# A minibinder at the glycine loop of a sorting domain

A glycine marks this binding site. It follows an alanine in a short loop, forming a patch with little side-chain bulk and accessible backbone, beside strands bearing tyrosine, valine, isoleucine and arginine. The target is a secretion system C-terminal sorting domain-containing protein from unclassified Elusimicrobiota, and the binder was a 94-residue minibinder. All structures and binding effects described here came from prediction, and none from measurement.

Target sequence: MSRPSVVRAASVSAVPAAADPGFSLGEVYCFPNPAKRTNPTFHIETGLADKVELRLYNTAGDIVHEKILAGQPQLIDDGQGPQYAYEYPWNVGNVGSGVYIFSMTARRGDKTLKKTGRCAVIK

Starting binder: HLDPRARREFERAHGRFLRYMDELVRTGREPSADDARELAALFRIVVDNALGVARADARRAVQGMKNLVEALGVDEMPAFADLMRRVDDLLRRL

Predicted complex (target, then binder):
């Protein structure tokens, strides 16, 4: 799936307030993957969450990055129609080339959504 | 106090565990019941010997192993029954 870095217009300027996107697991991935001499962006479709926790691990299990996202998700059209997503660019300046494991946990009320995957970095 | 035999067993099992996990991560394949059994066996050896190793080294290794099994979901498989409780208890002591 091609996801231009400038998917800015509809999701940023035109997003209506007050819509409740629900809370369910959609697509969770990073792009580009592999990230070749660039920072990957995480794209996280959960609907509206109270918190989204993103953790990145090296293959030794060390946490190399952690981010908590909150607030309203953006409405983003990646060519498949508009979808609510949290997007987060991961600054990979302090990590080496390699495969990293990401873990996403989103909570809303007493419900939890989880997704894991891989993000490759080539410096 | 450090125990050289415990350190050798800890380091061997930890190294084998990391190599096994690295292969799973690189290939992208879903962990099987056999994978979970092997990982649990290696983790148990690490846990059994952790108190004979320098506290900071043991804590880092055991925490890393915990992070990996949880990230890949193998901690919920039958081979890990009761092991994760032991891991959590150990981490509180380290």
């Amino acid at each position: 799936m091609s996801r231009p870095s400038v998917v800015r217009a509809a999701s940023v300027s035109a997003v209506p307030a007050a819509a409740d996107p629900g809370f369910s697991l959609g697509e969770v991935y990073c792009f580009p993957n592999p990230a070749k001499r660039t920072n990957p962006t995480f794209h996280i479709e959960t609907g509206l969450a109270d918190k989204v926790e993103l953790r990145l691990y090296n293959t030794a299990g060390d946490i190399v990055h952690e981010k908590i996202l909150a607030g309203q998700p953006q409405l983003i059209d990646d060519g498949q129609g508009p979808q609510y997503a949290y997007e987060y660019p991961w600054n990979v300046g302090n990590v080496g080339s390699g495969v990293y494991i990401f873990s996403m946990t989103a909570r809303r009320g007493d419900k939890t959504l989880k997704k894991t995957g891989r993000c490759a970095v080539i410096k | 106090h450090l125990d050289p035999r415990a350190r050798r067993e800890f380091e061997r099992a930890h190294g084998r565990f990391l190599r096994y996990m690295d292969e799973l991560v690189r290939t992208g394949r879903e962990p099987s019941a056999d994978d979970a059994r092997e990982l649990a066996a290696l983790f148990r050896i690490v846990v059994d010997n952790a108190l004979g190793v320098a506290r900071a080294d043991a804590r880092r290794a055991v925490q890393g192993m915990k992070n990996l099994v949880e990230a890949l979901g193998v901690d919920e498989m039958p081979a890990f029954a009761d092991l994760m409780r032991r891991v959590d208890d150990l981490l509180r002591r380290l």

In the starting model, Leu68 on the binder's helix 3 covered the target's Thr59, Ala60 and Gly61. Binder Asn67 lay against target Tyr57 and hydrogen-bonded to the Gly61 backbone, while the backbone of binder Ala71 bonded to target Thr116. From helix 1, Leu18 met the target's Ala60, and Val25 its Val99 and Ile101.

Each round mutated the template, meaning the best binder so far, and was judged against it.

## The target loop and the binder's flanking residues

Round 1 paired p.Gly64Ala with p.Leu68Gly and was predicted to weaken affinity. Binder Ala64 settled against target Gly61, but Gly68 only grazed that residue, where leucine had covered Thr59 through Gly61. New contacts elsewhere, including a hydrogen bond from binder Asp22 to target Thr59, apparently could not compensate for the missing side chain.

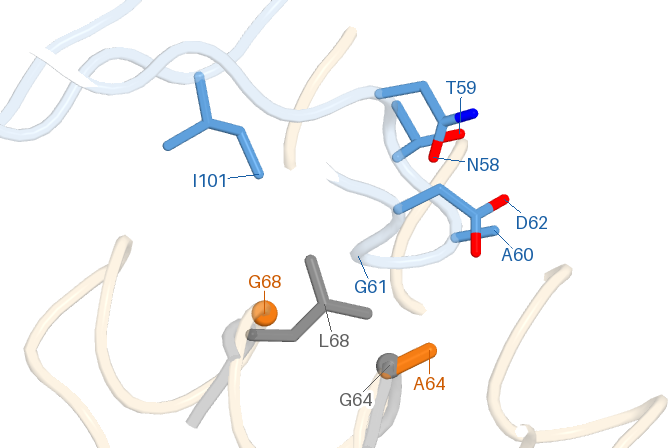
Mutations p.Leu68Gly and p.Gly64Ala beside target Thr59, Ala60 and Gly61, with old side chains gray, new ones orange and target residues blue. Each close-up shows one of several predicted models, with close polar atoms joined by dashes; the text follows the consensus of the predictions, so the two can differ.

The round 2 variant, p.Arg29Thr with p.Leu68Lys, showed a large loss of predicted affinity. It could not be placed reliably on the target. Binder Arg29 had only brushed target Arg118, so the likelier cause was putting a charge where leucine had covered the uncharged Thr59–Gly61 stretch.

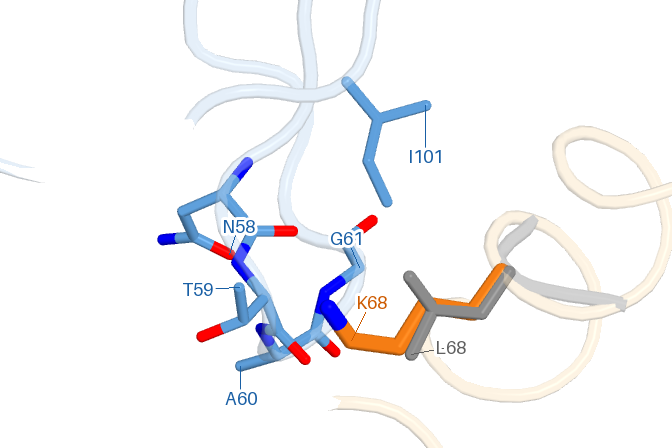
Mutation p.Leu68Lys, laid onto the earlier design's pose, near target Thr59, Ala60 and Gly61.

With p.Asp22Asn and p.Arg29Trp in round 3, predicted binding appeared enhanced, and this variant became the template. Binder Asn22 skimmed target Thr59 as aspartate had, and Trp29 found no steady partner. Binder Val25 even lost its contact with target Val99, as did Leu68 with Thr59, so the contacts did not explain the gain.

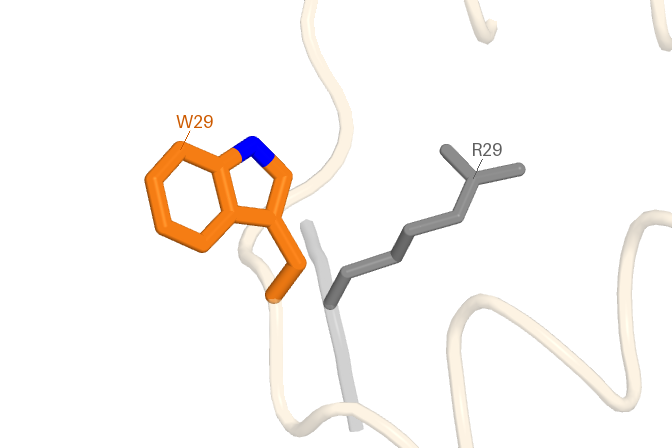
Mutation p.Arg29Trp, with no target residue close enough to draw.

In round 4, p.Arg26Val and p.Gly64Ile were predicted to weaken affinity severely. No dependable complex emerged. Binder Arg26 had been at the fringe of target Arg118, while Gly64 had faced target Ala60 and Gly61. Light contact from a glycine need not mean spare room, and branched isoleucine may have held the helix away from the loop.

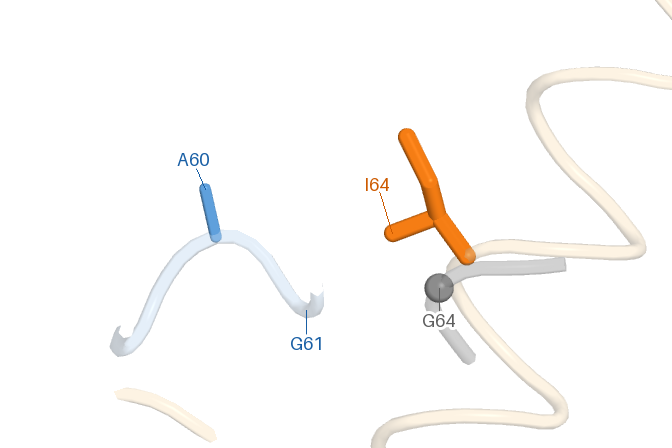
Mutation p.Gly64Ile opposite target Ala60 and Gly61.

## The strand surface around the target's arginine

Round 5 introduced p.Val25Asp and p.Gly28Glu, and predicted affinity fell. Binder Val25 had contacted target Ile101 and Arg118, with a backbone hydrogen bond to the latter. Asp25 kept the Arg118 interactions and added a salt bridge but left Ile101, while Glu28 lost glycine's faint touch on Arg118. An exposed ion pair competes with water, and this one may have been worth less than the hydrophobic contact it replaced.

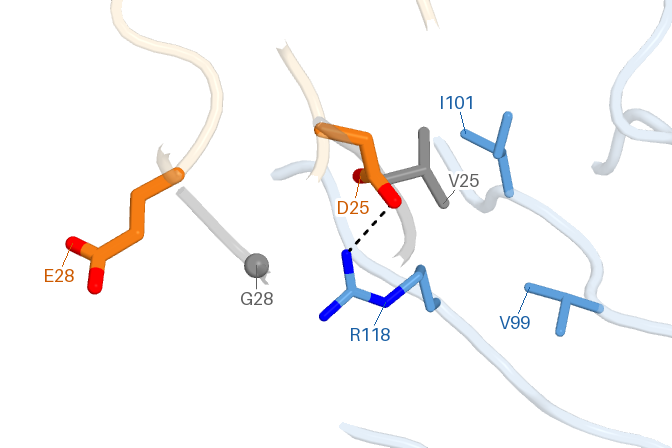
Mutations p.Val25Asp and p.Gly28Glu near target Val99, Ile101 and Arg118.

## The face of the loop and its rim

In the presence of p.Pro4Glu and p.Leu68Phe, in round 6, modelled binding was diminished. Binder position 4 stayed off the interface. Phe68 retained leucine's contacts with target Ala60 and Gly61 and added Thr59 and Ile101, while binder Asn67 reached target Ile63. Broader contact did not account for the loss; the rigid ring may have fitted poorly, or the distant mutation may have mattered.

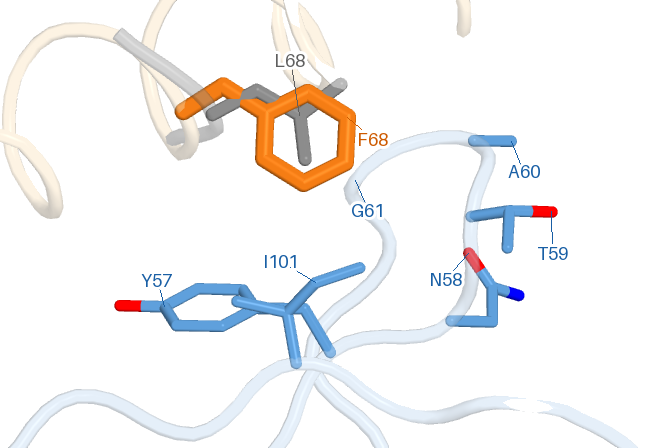
Mutation p.Leu68Phe among target Thr59, Ala60, Gly61 and Ile101.

Round 7 combined p.Leu18Thr and p.Gly64Phe, which were computed to weaken affinity greatly. The binder's position became uncertain. Both original residues had faced target Ala60, so the smaller, more polar threonine may have withdrawn hydrophobic cover while phenylalanine crowded the loop.

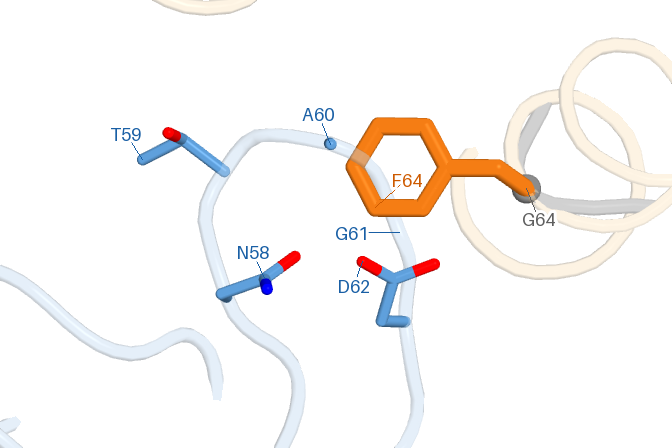
Mutation p.Gly64Phe, laid onto the earlier design's pose, by target Ala60, Gly61 and Asp62.

For p.Arg26Asp with p.Leu68Lys, round 8 gave a steep drop in predicted affinity. Again there was no trustworthy binding arrangement. Binder Arg26 had offered little contact to lose, whereas Leu68 had rested on target Ala60 and Gly61. Lysine had now fared badly with two different partners, suggesting that this patch could not satisfy its charge.

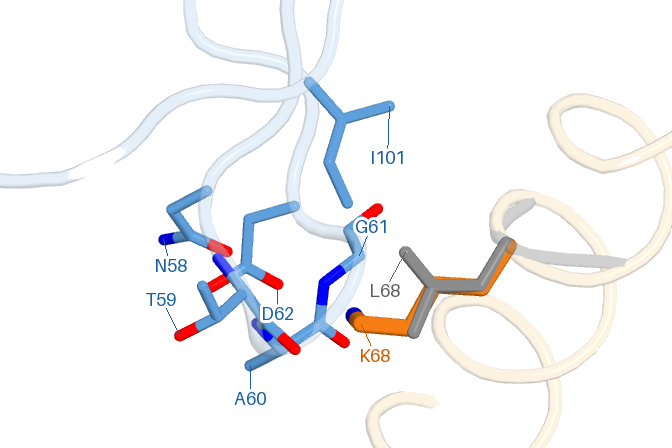
Mutation p.Leu68Lys, superimposed on the earlier design's pose, over target Thr59, Ala60 and Gly61.

With p.Gly28Leu and p.Asn67Leu in round 9, predicted binding was much diminished. The model settled on no clear placement. Binder Asn67 had leaned on target Tyr57 and bonded to the Gly61 backbone; leucine is similar in size, but its side chain cannot hydrogen-bond. Replacing binder Gly28, near target Arg118, may also have strained the binder's own loop.

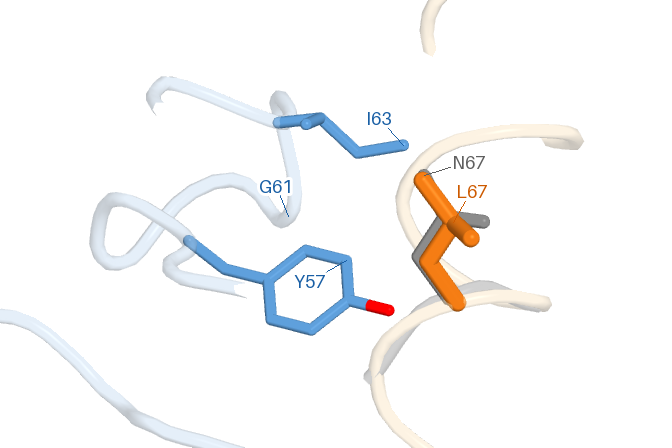
Mutation p.Asn67Leu, laid onto the earlier design's pose, near target Tyr57, Gly61 and Ile63.

Round 10's p.Leu18Met and p.Leu68Gln were predicted to weaken affinity sharply. The resulting complex was too uncertain to interpret. Both binder leucines had touched target Ala60. Methionine remains hydrophobic, so polar glutamine was the more natural suspect, though neither was tested alone.

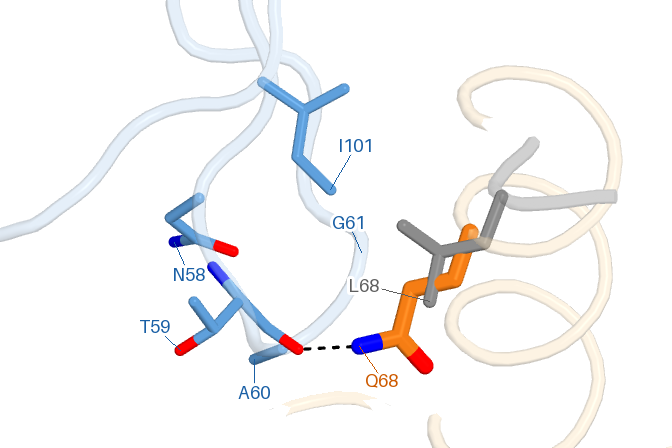
Mutation p.Leu68Gln near target Thr59, Ala60 and Gly61.

## The binder's periphery and helix 3

Round 11, p.Glu23Arg with p.Trp29Arg, left predicted affinity about level, and the template was retained. Neither binder position held a steady target contact before or after. Restoring Arg29 at no evident cost cautioned against crediting tryptophan alone for round 3.

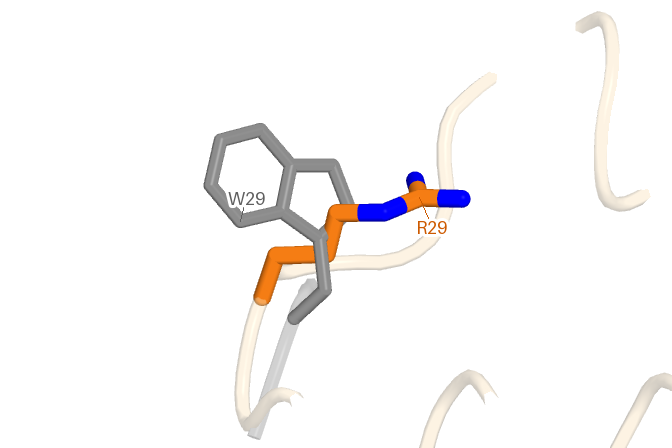
Mutation p.Trp29Arg, with no target residue near enough to show.

In the presence of p.Arg26Trp and p.Leu68Ala, round 12's modelled binding declined. Binder Trp26 reached target Gly98 and Val99, where arginine had only skirted Arg118. Binder Val25 gained target Thr59 and Val99 but lost its backbone bond to Arg118. Meanwhile Ala68 made only glancing contact with target Thr59 and Gly61, suggesting that added surface at the edge could not replace leucine's cover of the loop.

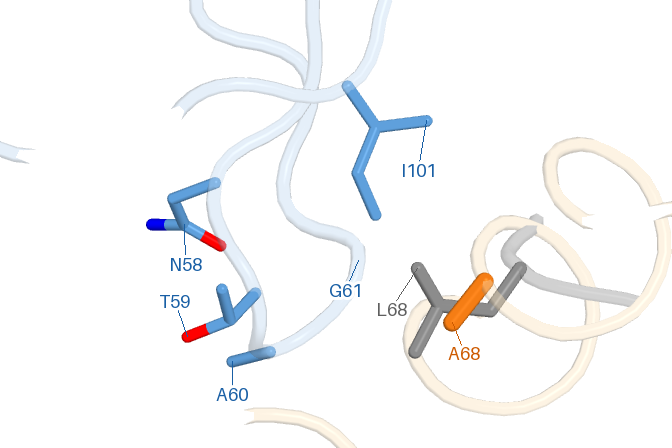
Mutation p.Leu68Ala facing target Thr59, Ala60 and Gly61.

Round 13 joined p.Asn67Thr to p.Leu68Ala, and affinity was predicted to weaken drastically. No credible docking remained. Threonine can hydrogen-bond, but may have been too short to reach the target's Gly61 backbone as asparagine had. Because Ala68 had still allowed a defined complex in round 12, this deeper loss hinted that binder Asn67 mattered in its own right.

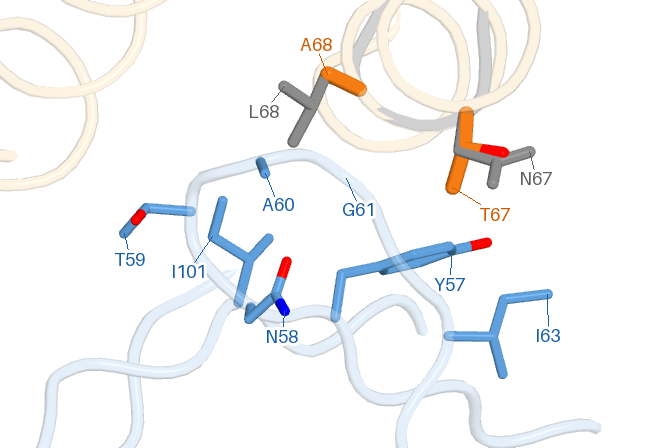
Mutations p.Leu68Ala and p.Asn67Thr, laid onto the earlier design's pose, near target Tyr57, Ala60 and Gly61.

## The tyrosine and isoleucine patch

Round 14's variant, p.Arg26Glu with p.Ala71Leu, gained predicted affinity and became the template. Binder Ala71 had touched target Tyr57, and Leu71 extended to Ile101 as well, plausibly filling hydrophobic space between them. Binder Glu26 turned a marginal contact with target Arg118 into a backbone hydrogen bond and removed a positive charge from its vicinity. Either mutation, or both, could have supplied the gain.

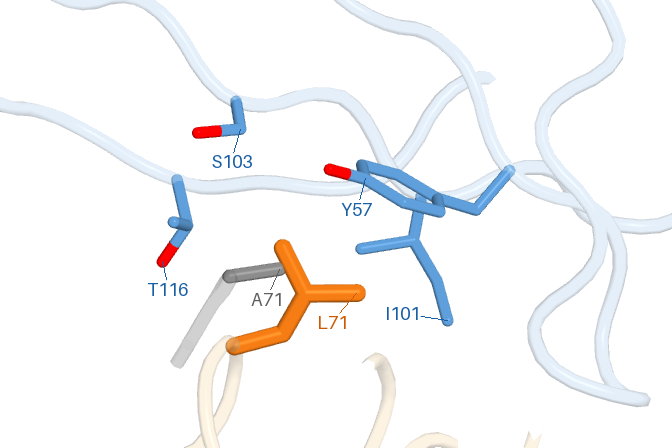
Mutation p.Ala71Leu beside target Tyr57, Ile101, Ser103 and Thr116.

With p.Arg60Phe and p.Leu71Tyr in round 15, predicted binding was greatly diminished. The binder had no convincing position on the target. Its Arg60 had formed a salt bridge with target Asp62, which phenylalanine cannot make. Tyrosine may also have been too bulky for the space Leu71 had occupied by target Tyr57 and Ile101.

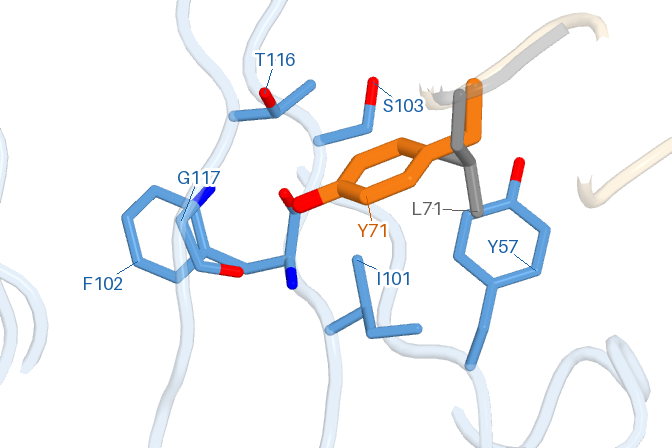
Mutation p.Leu71Tyr, laid onto the earlier design's pose, near target Tyr57, Ile101 and Thr116.

## Helix 1 beside the target's threonine

In round 16, p.Ala6Gln and p.Asn22Thr were predicted to improve affinity, and both were carried forward. Binder position 6 remained away from the target. Binder Asn22 had by then come to rest against target Thr59, and Thr22 touched it more lightly. These contacts left the improvement unexplained.

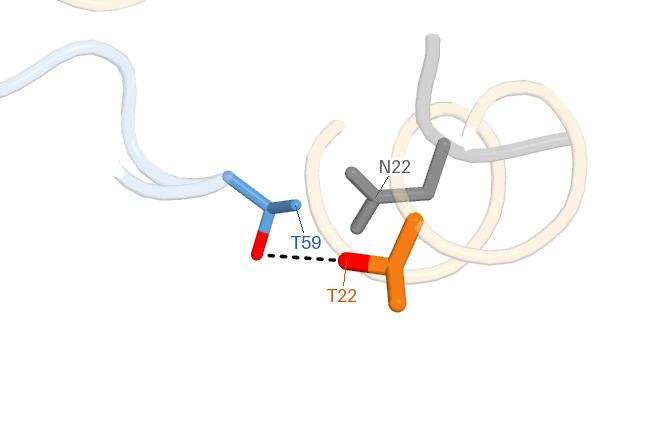
Mutation p.Asn22Thr next to target Thr59.

## The whole interface

The round 16 variant was the best overall, with a confidently modelled interface and far better predicted binding than the start. It carried p.Ala6Gln, p.Asp22Thr, p.Arg26Glu, p.Arg29Trp and p.Ala71Leu.

Final binder: HLDPRQRREFERAHGRFLRYMTELVETGWEPSADDARELAALFRIVVDNALGVARADARRAVQGMKNLVELLGVDEMPAFADLMRRVDDLLRRL

In this model, binder Trp29 lay against target Ile101, Gly117 and Arg118, contacts absent when it was introduced. Binder Glu26 rested on target Val99, and Val25 held the backbone bond to Arg118.

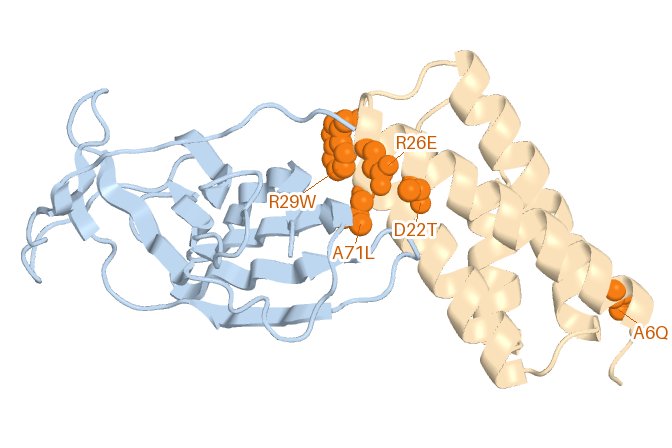
The whole final complex, with the target pale blue, the binder pale orange and side chains that differ from the start as orange spheres.

## What the target wants from a binder

Because mutations came in pairs, individual preferences remained inferences. The predictions favored medium-sized aliphatic side chains across the interface: binder Leu68 over target Thr59–Gly61, Leu18 at Ala60, Leu71 by Tyr57 and Ile101, and Val25 against Val99, Ile101 and Arg118. They also favored retaining the binder's polar anchors, Asn67 for the target's Gly61 backbone and Arg60 for its Asp62, along with Gly64 where helix 3 passed the loop. Binder Thr22, Glu26 and Trp29 suited the periphery, though their separate contributions were unresolved.

The predictions disfavored variants with smaller, aromatic, polar or charged replacements for binder Leu68, any added bulk tried at position 64, or tyrosine at 71. They likewise argued against surrendering either polar anchor, or trading Val25's hydrophobic contact for a salt bridge.